# Design review: a minibinder for a DUF507 domain-containing protein

An arginine stands between a leucine and a valine on one helical face of the target, a DUF507 domain-containing protein from Candidatus Paceibacterota. Nearby, glycines leave the backbone exposed beside a phenylalanine. The starting design, a 63-residue minibinder, lays its third helix along this surface.

Target sequence: MNTNSDYQQVLDTFKEHLLASGVPEQETGFILGRILRKIVEEVAEHIKNTVGEDVINTQQAEIARLFQEKAGQTIDSYRMQVVEKLLAEYEAA

Starting binder: NLTPEEFAKKVLKEKKGKGEYLNAMEIADEIEKEMKEKGYSEEEIEQAKDLIYLFLAQLSGYL

A model of the two together, with the target as the first chain:
């Protein structure tokens, strides 16, 4: 699955935008890291709310299947939606 | 002694060396705990936590 290149392309594009906006290169890592931290936290919370904390704790192999069944989309699809949302929110701020 | 970047890389290298599954939130918590024990500032700790997410995203798409 070619997920790594798609994810990396989004990060690279956003970094280029930060640099073009005058953000020093050293600071781009902190900004990207902070946005990525928010993405991970939001996705993890939604998965937990969707499949239940007991599934998270005791049935880790079932998480992806149950999420897709209950949410109607894969975790990867949802994660990309969160990525796009949080990048847009950063730009509006 | 170590910068936040060097600290985050050190912890990541230790986790990779043990062959453990890399969970960004767990690693970030460990970074915070260890850096608090060593007297790092809140700003330095948050910088290291932010960087571990960046490094994991770059490494293999673990996020």
């Amino acid at each position: 699955m070619n997920t790594n290149s798609d994810y990396q392309q989004v990060l690279d594009t956003f970094k280029e935008h930060l640099l073009a906006s005058g953000v020093p290169e050293q600071e781009t890592g902190f900004i990207l890291g902070r946005i990525l931290r928010k993405i991970v936290e939001e996705v993890a919370e939604h998965i937990k709310n969707t499949v239940g904390e007991d599934v998270i704790n005791t049935q880790q192999a079932e998480i992806a299947r149950l999420f897709q069944e209950k949410a109607g989309q894969t975790i990867d699809s949802y994660r990309m939606q969160v990525v796009e949302k949080l990048l847009a929110e950063y730009e509006a701020a | 002694n170590l910068t936040p970047e060097e600290f985050a890389k050190k912890v990541l290298k230790e986790k990779k060396g043990k062959g453990e599954y890399l969970n960004a939130m767990e690693i970030a918590d460990e970074i915070e705990k260890e850096m608090k024990e060593k007297g790092y500032s809140e700003e330095e700790i948050e910088q290291a936590k932010d960087l571990i997410y960046l490094f994991l995203a770059q490494l293999s798409g673990y996020l």

Every structure and outcome here is computed, and none is measured. Substitutions are always in the binder, and each variant is compared with the working design, the best one up to that point.

## 1. L54S+A57F

The predicted binding outcome for L54S+A57F is a wash. Binder L54 rests against target G29, L32 and L36, whereas serine only grazes that helix. F57 keeps alanine's contact with target L36 and reaches Q8 and L11, while binder Y62 picks up target N4. Packing gained may offset packing lost, and the starting design stays.

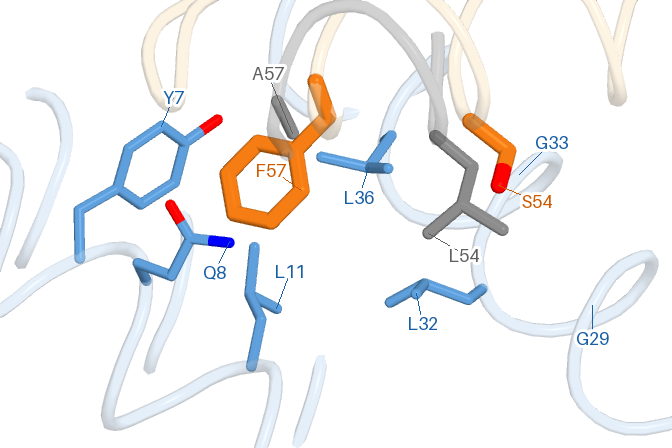
L54S+A57F, with old side chains gray, new ones orange, and target residues including Q8, L11, G29 and L36 blue. Dashes in these pictures mark polar contacts in a single prediction; the text counts only contacts that most of the models share.

## 2. D50S+L54R

Once D50S+L54R is made, the binder is expected to grip the target far more loosely. Binder D50 forms salt bridges with target R34 and R37, and binder L54 covers a nonpolar patch. The variant cannot be placed reliably. Removing an acid and adding a base near arginines is plausibly unfavorable, though neither substitution is isolated.

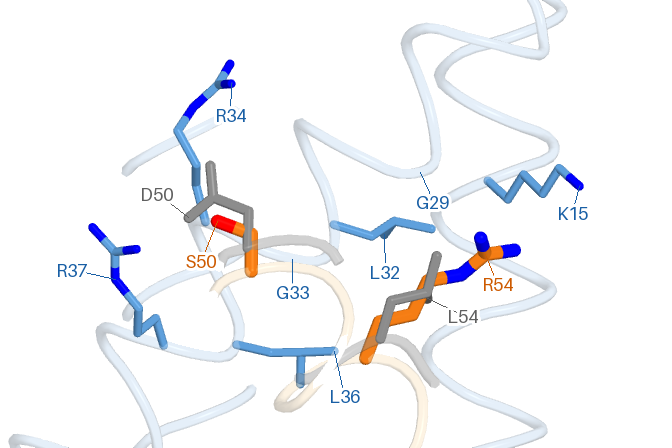
D50S+L54R beside target G29, L32, R34, L36 and R37.

## 3. G61P

With G61P, the modelled binder appears to bind less tightly. Binder G61, in the C-terminal loop, only brushes target N4, and the proline variant has no dependable placement. So little contact is at stake that proline's restricted backbone is the likelier cause.

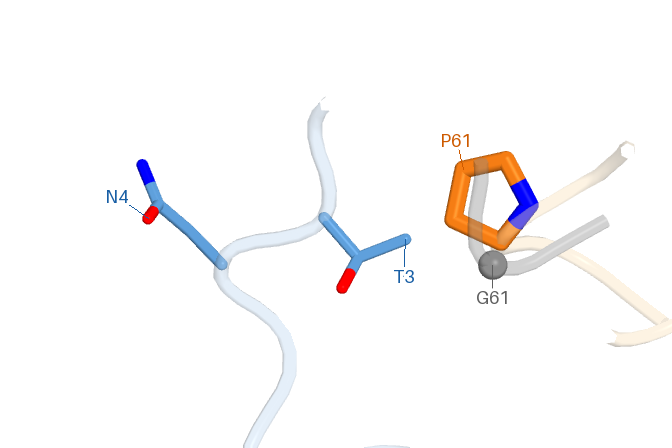
G61P near target T3 and N4.

## 4. Q47E

After Q47E, the predicted affinity is much lower. Binder Q47, on the third helix, lies against target F30, and with glutamate the binding mode becomes uncertain. The side chains are nearly the same shape, which suggests that a charge suits this aromatic neighbor less well than a neutral amide.

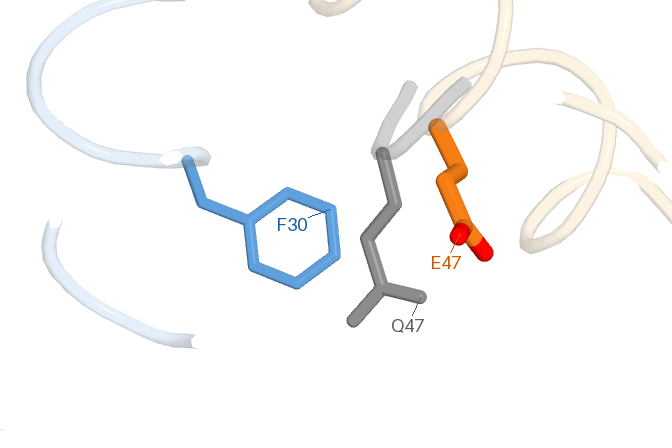
Q47E beside target F30.

## 5. K49Y

The computed binding outcome for K49Y is a large loss. Binder K49 sits close to target R37, so removing its positive charge might seem helpful, yet the variant finds no convincing arrangement. The contacts do not explain this result.

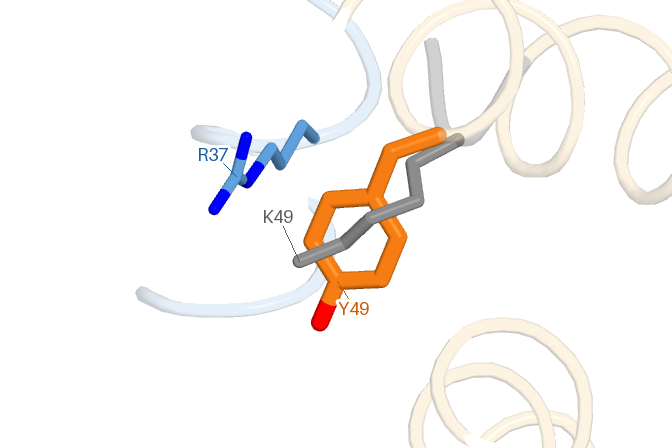
K49Y beside target R37.

## 6. L51Q+L63F

Once L51Q+L63F is made, the predicted grip is far looser. Binder L51 covers target G29 and F30, while the terminal L63 meets target V40 and makes a backbone hydrogen bond to target R79. The variant's contacts are unreliable. Added polarity at 51, added bulk at 63, or both could be responsible.

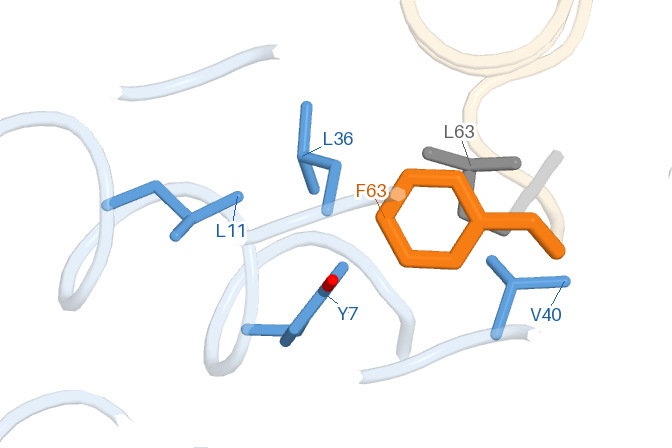
L63F with target Y7, L11, L36 and V40.

## 7. Y53L

With Y53L, the binder is predicted to bind much less tightly. Binder Y53 spreads from the third helix across target L36, R37 and V40, and the leucine variant has no settled position. Leucine probably lacks the reach and flat face that let a ring cover both aliphatic side chains and an arginine.

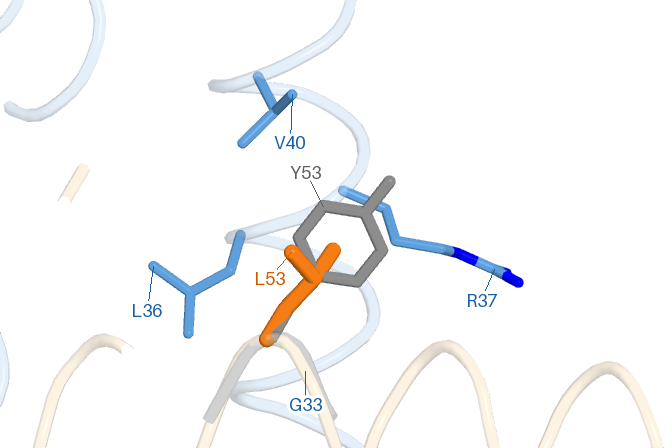
Y53L facing target G33, L36, R37 and V40.

## 8. G61N

After G61N, the computed affinity is about the same. Asparagine skims target N4 just as glycine does, so the loop apparently tolerates a side chain here. The substitution is not carried forward.

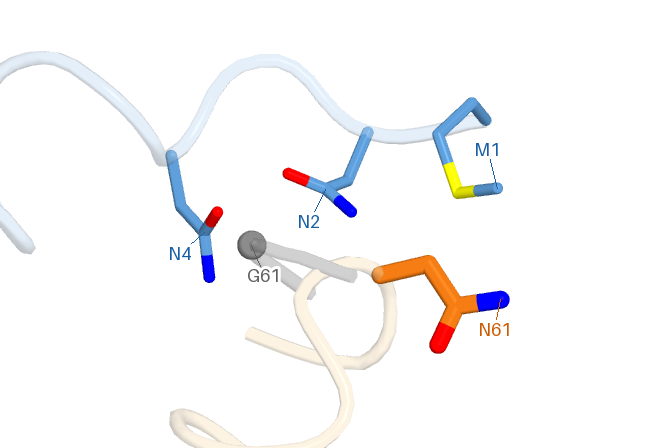
G61N near target M1, N2 and N4.

## 9. Y53E

For Y53E, the predicted binding outcome is a heavy loss. The ring that covers target L36, R37 and V40 is gone, and no trustworthy complex emerges. Glutamate could in principle pair with the arginine, but together with Y53L, this suggests the position depends on broad aromatic packing.

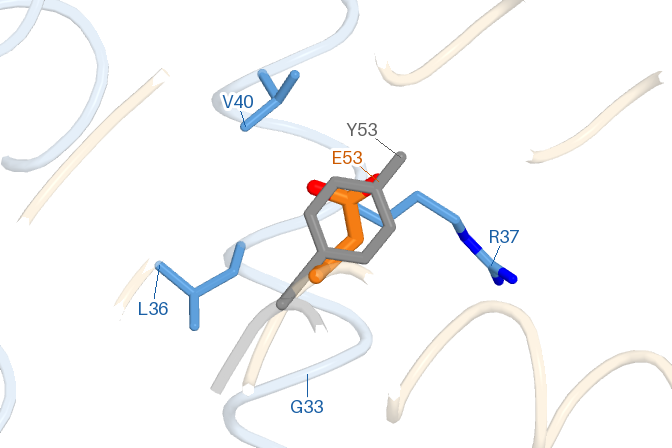
Y53E facing target G33, L36, R37 and V40.

## 10. G61I

Once G61I is made, the binder is expected to grip more tightly, and this becomes the working design. Glycine brushes target N4, whereas isoleucine holds no lasting target contact, so the contacts do not explain the gain. A β-branched residue may favor a useful loop shape.

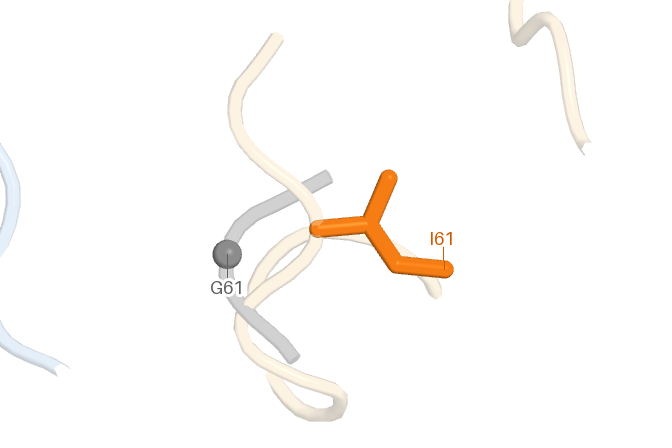
G61I, with the old binder laid onto the new pose and no target residue close enough to draw.

## 11. L63F

With L63F, the modelled binder appears to bind far less tightly. Binder L63 leans on target V40, and phenylalanine leaves the docking in doubt. Here the substitution is harmful without L51Q, perhaps because a rigid ring fits this spot poorly.

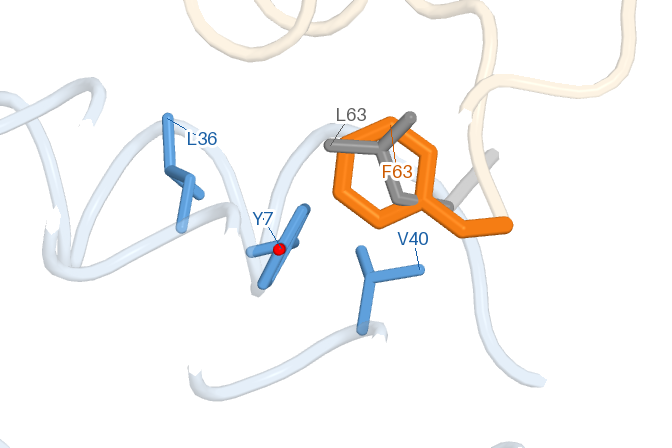
L63F near target Y7, L36 and V40.

## 12. E46K+L54T

After E46K+L54T, the predicted affinity is far lower. Binder E46 forms a salt bridge with target R37, and binder L54 contacts target G29 and L32. The variant has no reliable placement. Charge reversal beside the arginine is a reasonable suspect, but this variant alone cannot separate the substitutions.

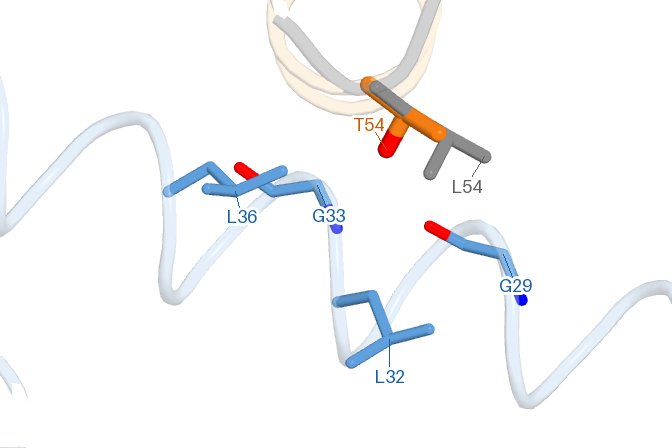
L54T, with the variant laid onto the earlier design's pose, beside target G29, L32, G33 and L36.

## 13. L54T+Y62R

The computed binding outcome for L54T+Y62R is a gain, and both join G61I in the working design. Binder T54 trades leucine's packing for hydrogen bonds to the backbone of target G29 and G33, where the absence of side chains lets a short hydroxyl approach. Binder Y62 had rested on target T3 and hydrogen-bonded to the backbone of N4, which R62 only grazes. Binder M25 also gains contact with target E41 and A44.

Neither substitution can take sole credit. Threonine is evidently acceptable here, however, which points toward E46K as the problem in variant 12.

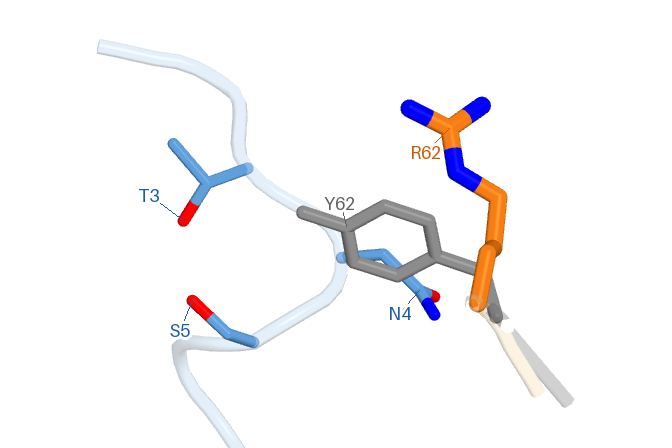
Y62R near target T3, N4 and S5.

## 14. L63F

Once L63F is made in this new background, the predicted grip is again much looser. Leucine contacts target L36, while phenylalanine reaches target Y7, L36 and V40, and binder M25 loses target E41. The ring may nudge neighboring packing out of place, so touching more of the target need not mean a better fit.

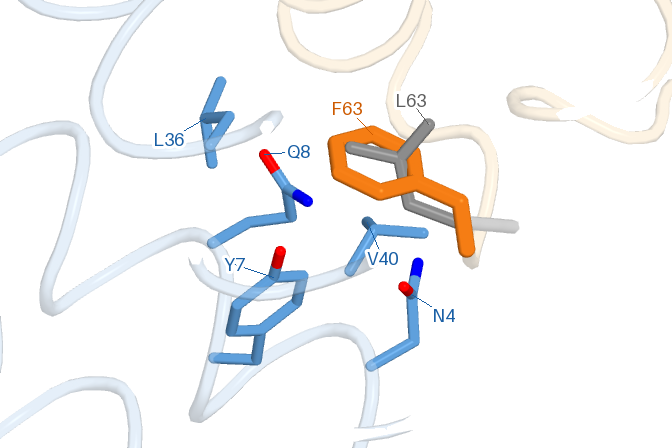
L63F among target N4, Y7, Q8, L36 and V40.

## 15. I61E

With I61E, the binder is predicted to bind much less tightly. Binder I61 now just reaches target N4, and glutamate makes no persistent contact. Direct contacts offer little explanation, though the charge may alter how the loop sits.

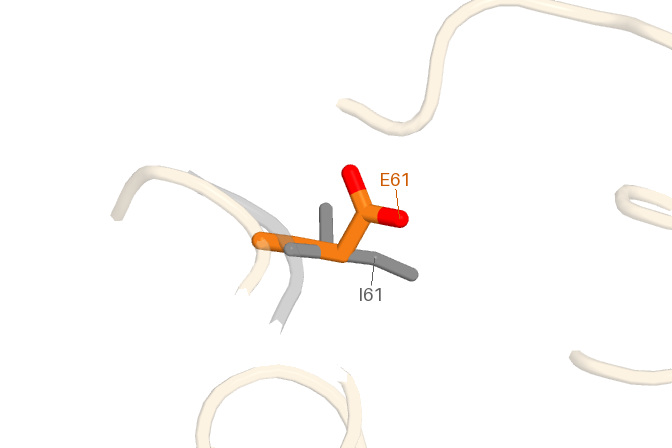
I61E, with no target residue near enough to draw.

## 16. D50W

After D50W, the computed affinity is far lower. Binder D50 fits against target G33 and R34 and pairs with R34 and R37, whereas the tryptophan variant cannot be positioned with confidence. Lost charge pairing would fit both this result and D50S+L54R, and tryptophan's bulk may add crowding.

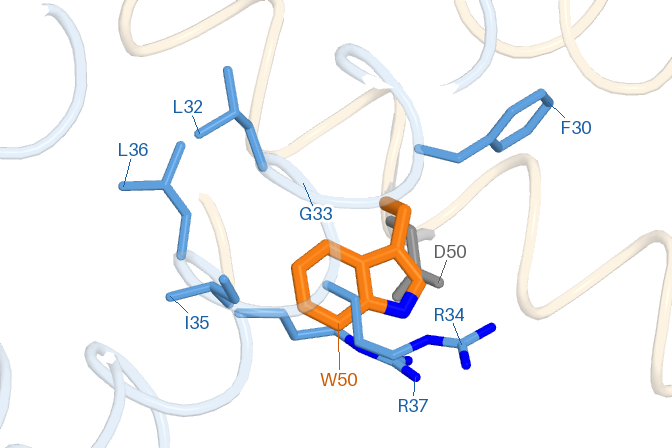
D50W, with the variant laid onto the earlier design's pose, near target F30, G33, R34 and R37.

## 17. A57Y

The predicted binding outcome for A57Y is a gain, and it enters the working design. Alanine scarcely reaches target Q8 and L36. Tyrosine spans two target helices, nestling against Q8, L11, L32 and L36 and hydrogen-bonding to D12 and the backbone of Q8. A ring tipped with a hydroxyl suits this nonpolar groove with its polar rim, which apparently outweighs binder M25 losing target E41.

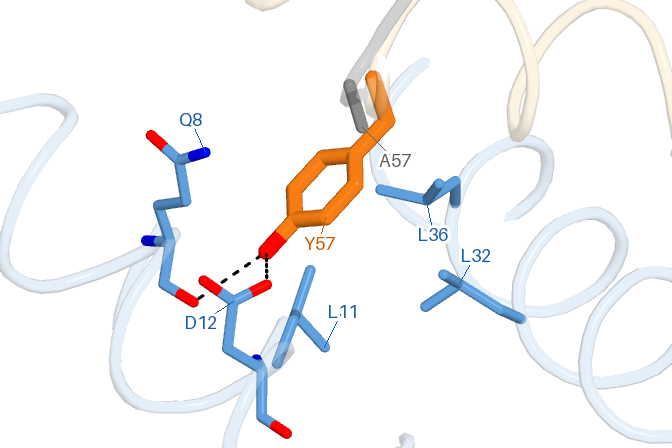
A57Y among target Q8, L11, D12, L32 and L36.

## 18. L51I

Once L51I is made, the binder is expected to grip far more loosely. Leucine lies against target F30, but isoleucine keeps no stable contact and the binder shifts. Binder Q47 loses target F30, binder D50 loses its packing against target G33 and R34, and binder T54 settles against target G29 and F30. Branching nearer the backbone may disturb how the helix seats.

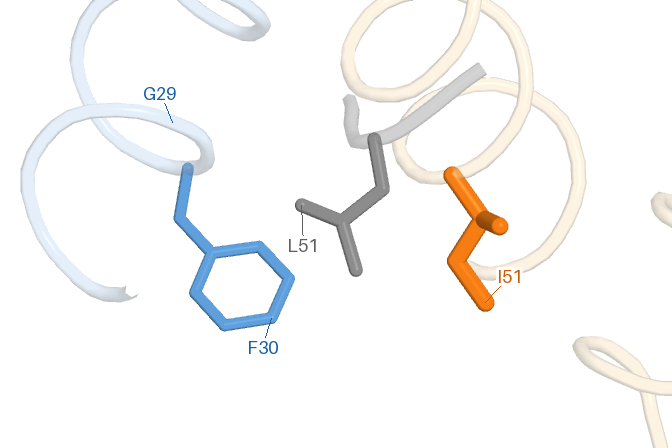
L51I beside target G29 and F30.

## 19. L51T

With L51T, the modelled binder appears to bind much less tightly. Binder positions 51 and 47 both lose target F30, while binder T54 gains packing against target G29. Threonine and isoleucine differ in polarity but are both β-branched, suggesting that leucine's shape and reach matter here.

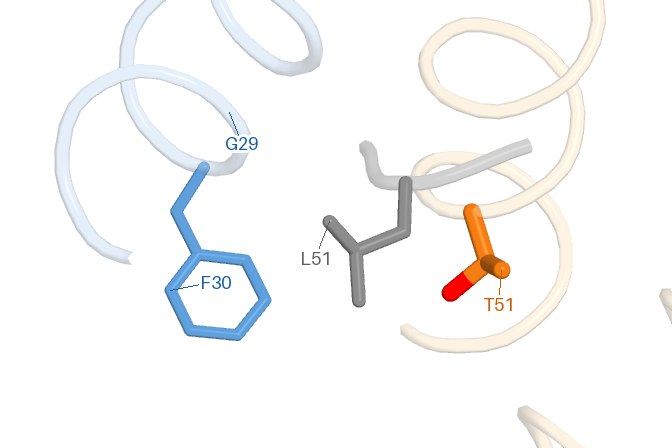
L51T beside target G29 and F30.

## The final design

The best design is variant 17, which carries L54T+A57Y+G61I+Y62R. It is predicted to bind far better than the starting design, and its interface is modelled with confidence.

Final binder: NLTPEEFAKKVLKEKKGKGEYLNAMEIADEIEKEMKEKGYSEEEIEQAKDLIYTFLYQLSIRL

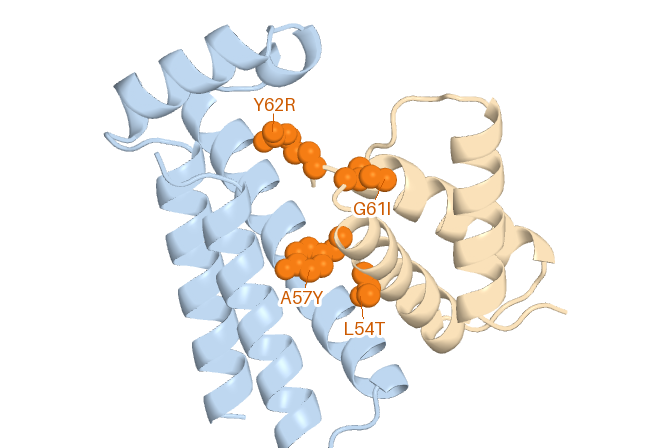
The final complex, with the target pale blue, the binder pale orange, and side chains that differ from the start as orange spheres.

## What this target wants

The predictions favor a binder helix that meets target R37 with acids at 46 and 50 and a tyrosine at 53, whose ring also covers target L36 and V40. Target F30 is best served by neutral glutamine at binder position 47 and leucine at 51. Tyrosine at 57 is favored for the groove between the target helices. Threonine at 54 can hydrogen-bond to the exposed backbone of target G29 and G33, although its gain is seen only together with Y62R.

In the binder's terminal loop, the predictions prefer isoleucine at 61, for reasons the contacts leave open, and leucine at 63, which joins binder M25 against target V40. They disfavor proline or glutamate at 61 and phenylalanine at 63. Along the binder helix, they argue against removing the acids, placing glutamate at 47 or tyrosine at 49, using a β-branched residue at 51, or giving up the ring at 53.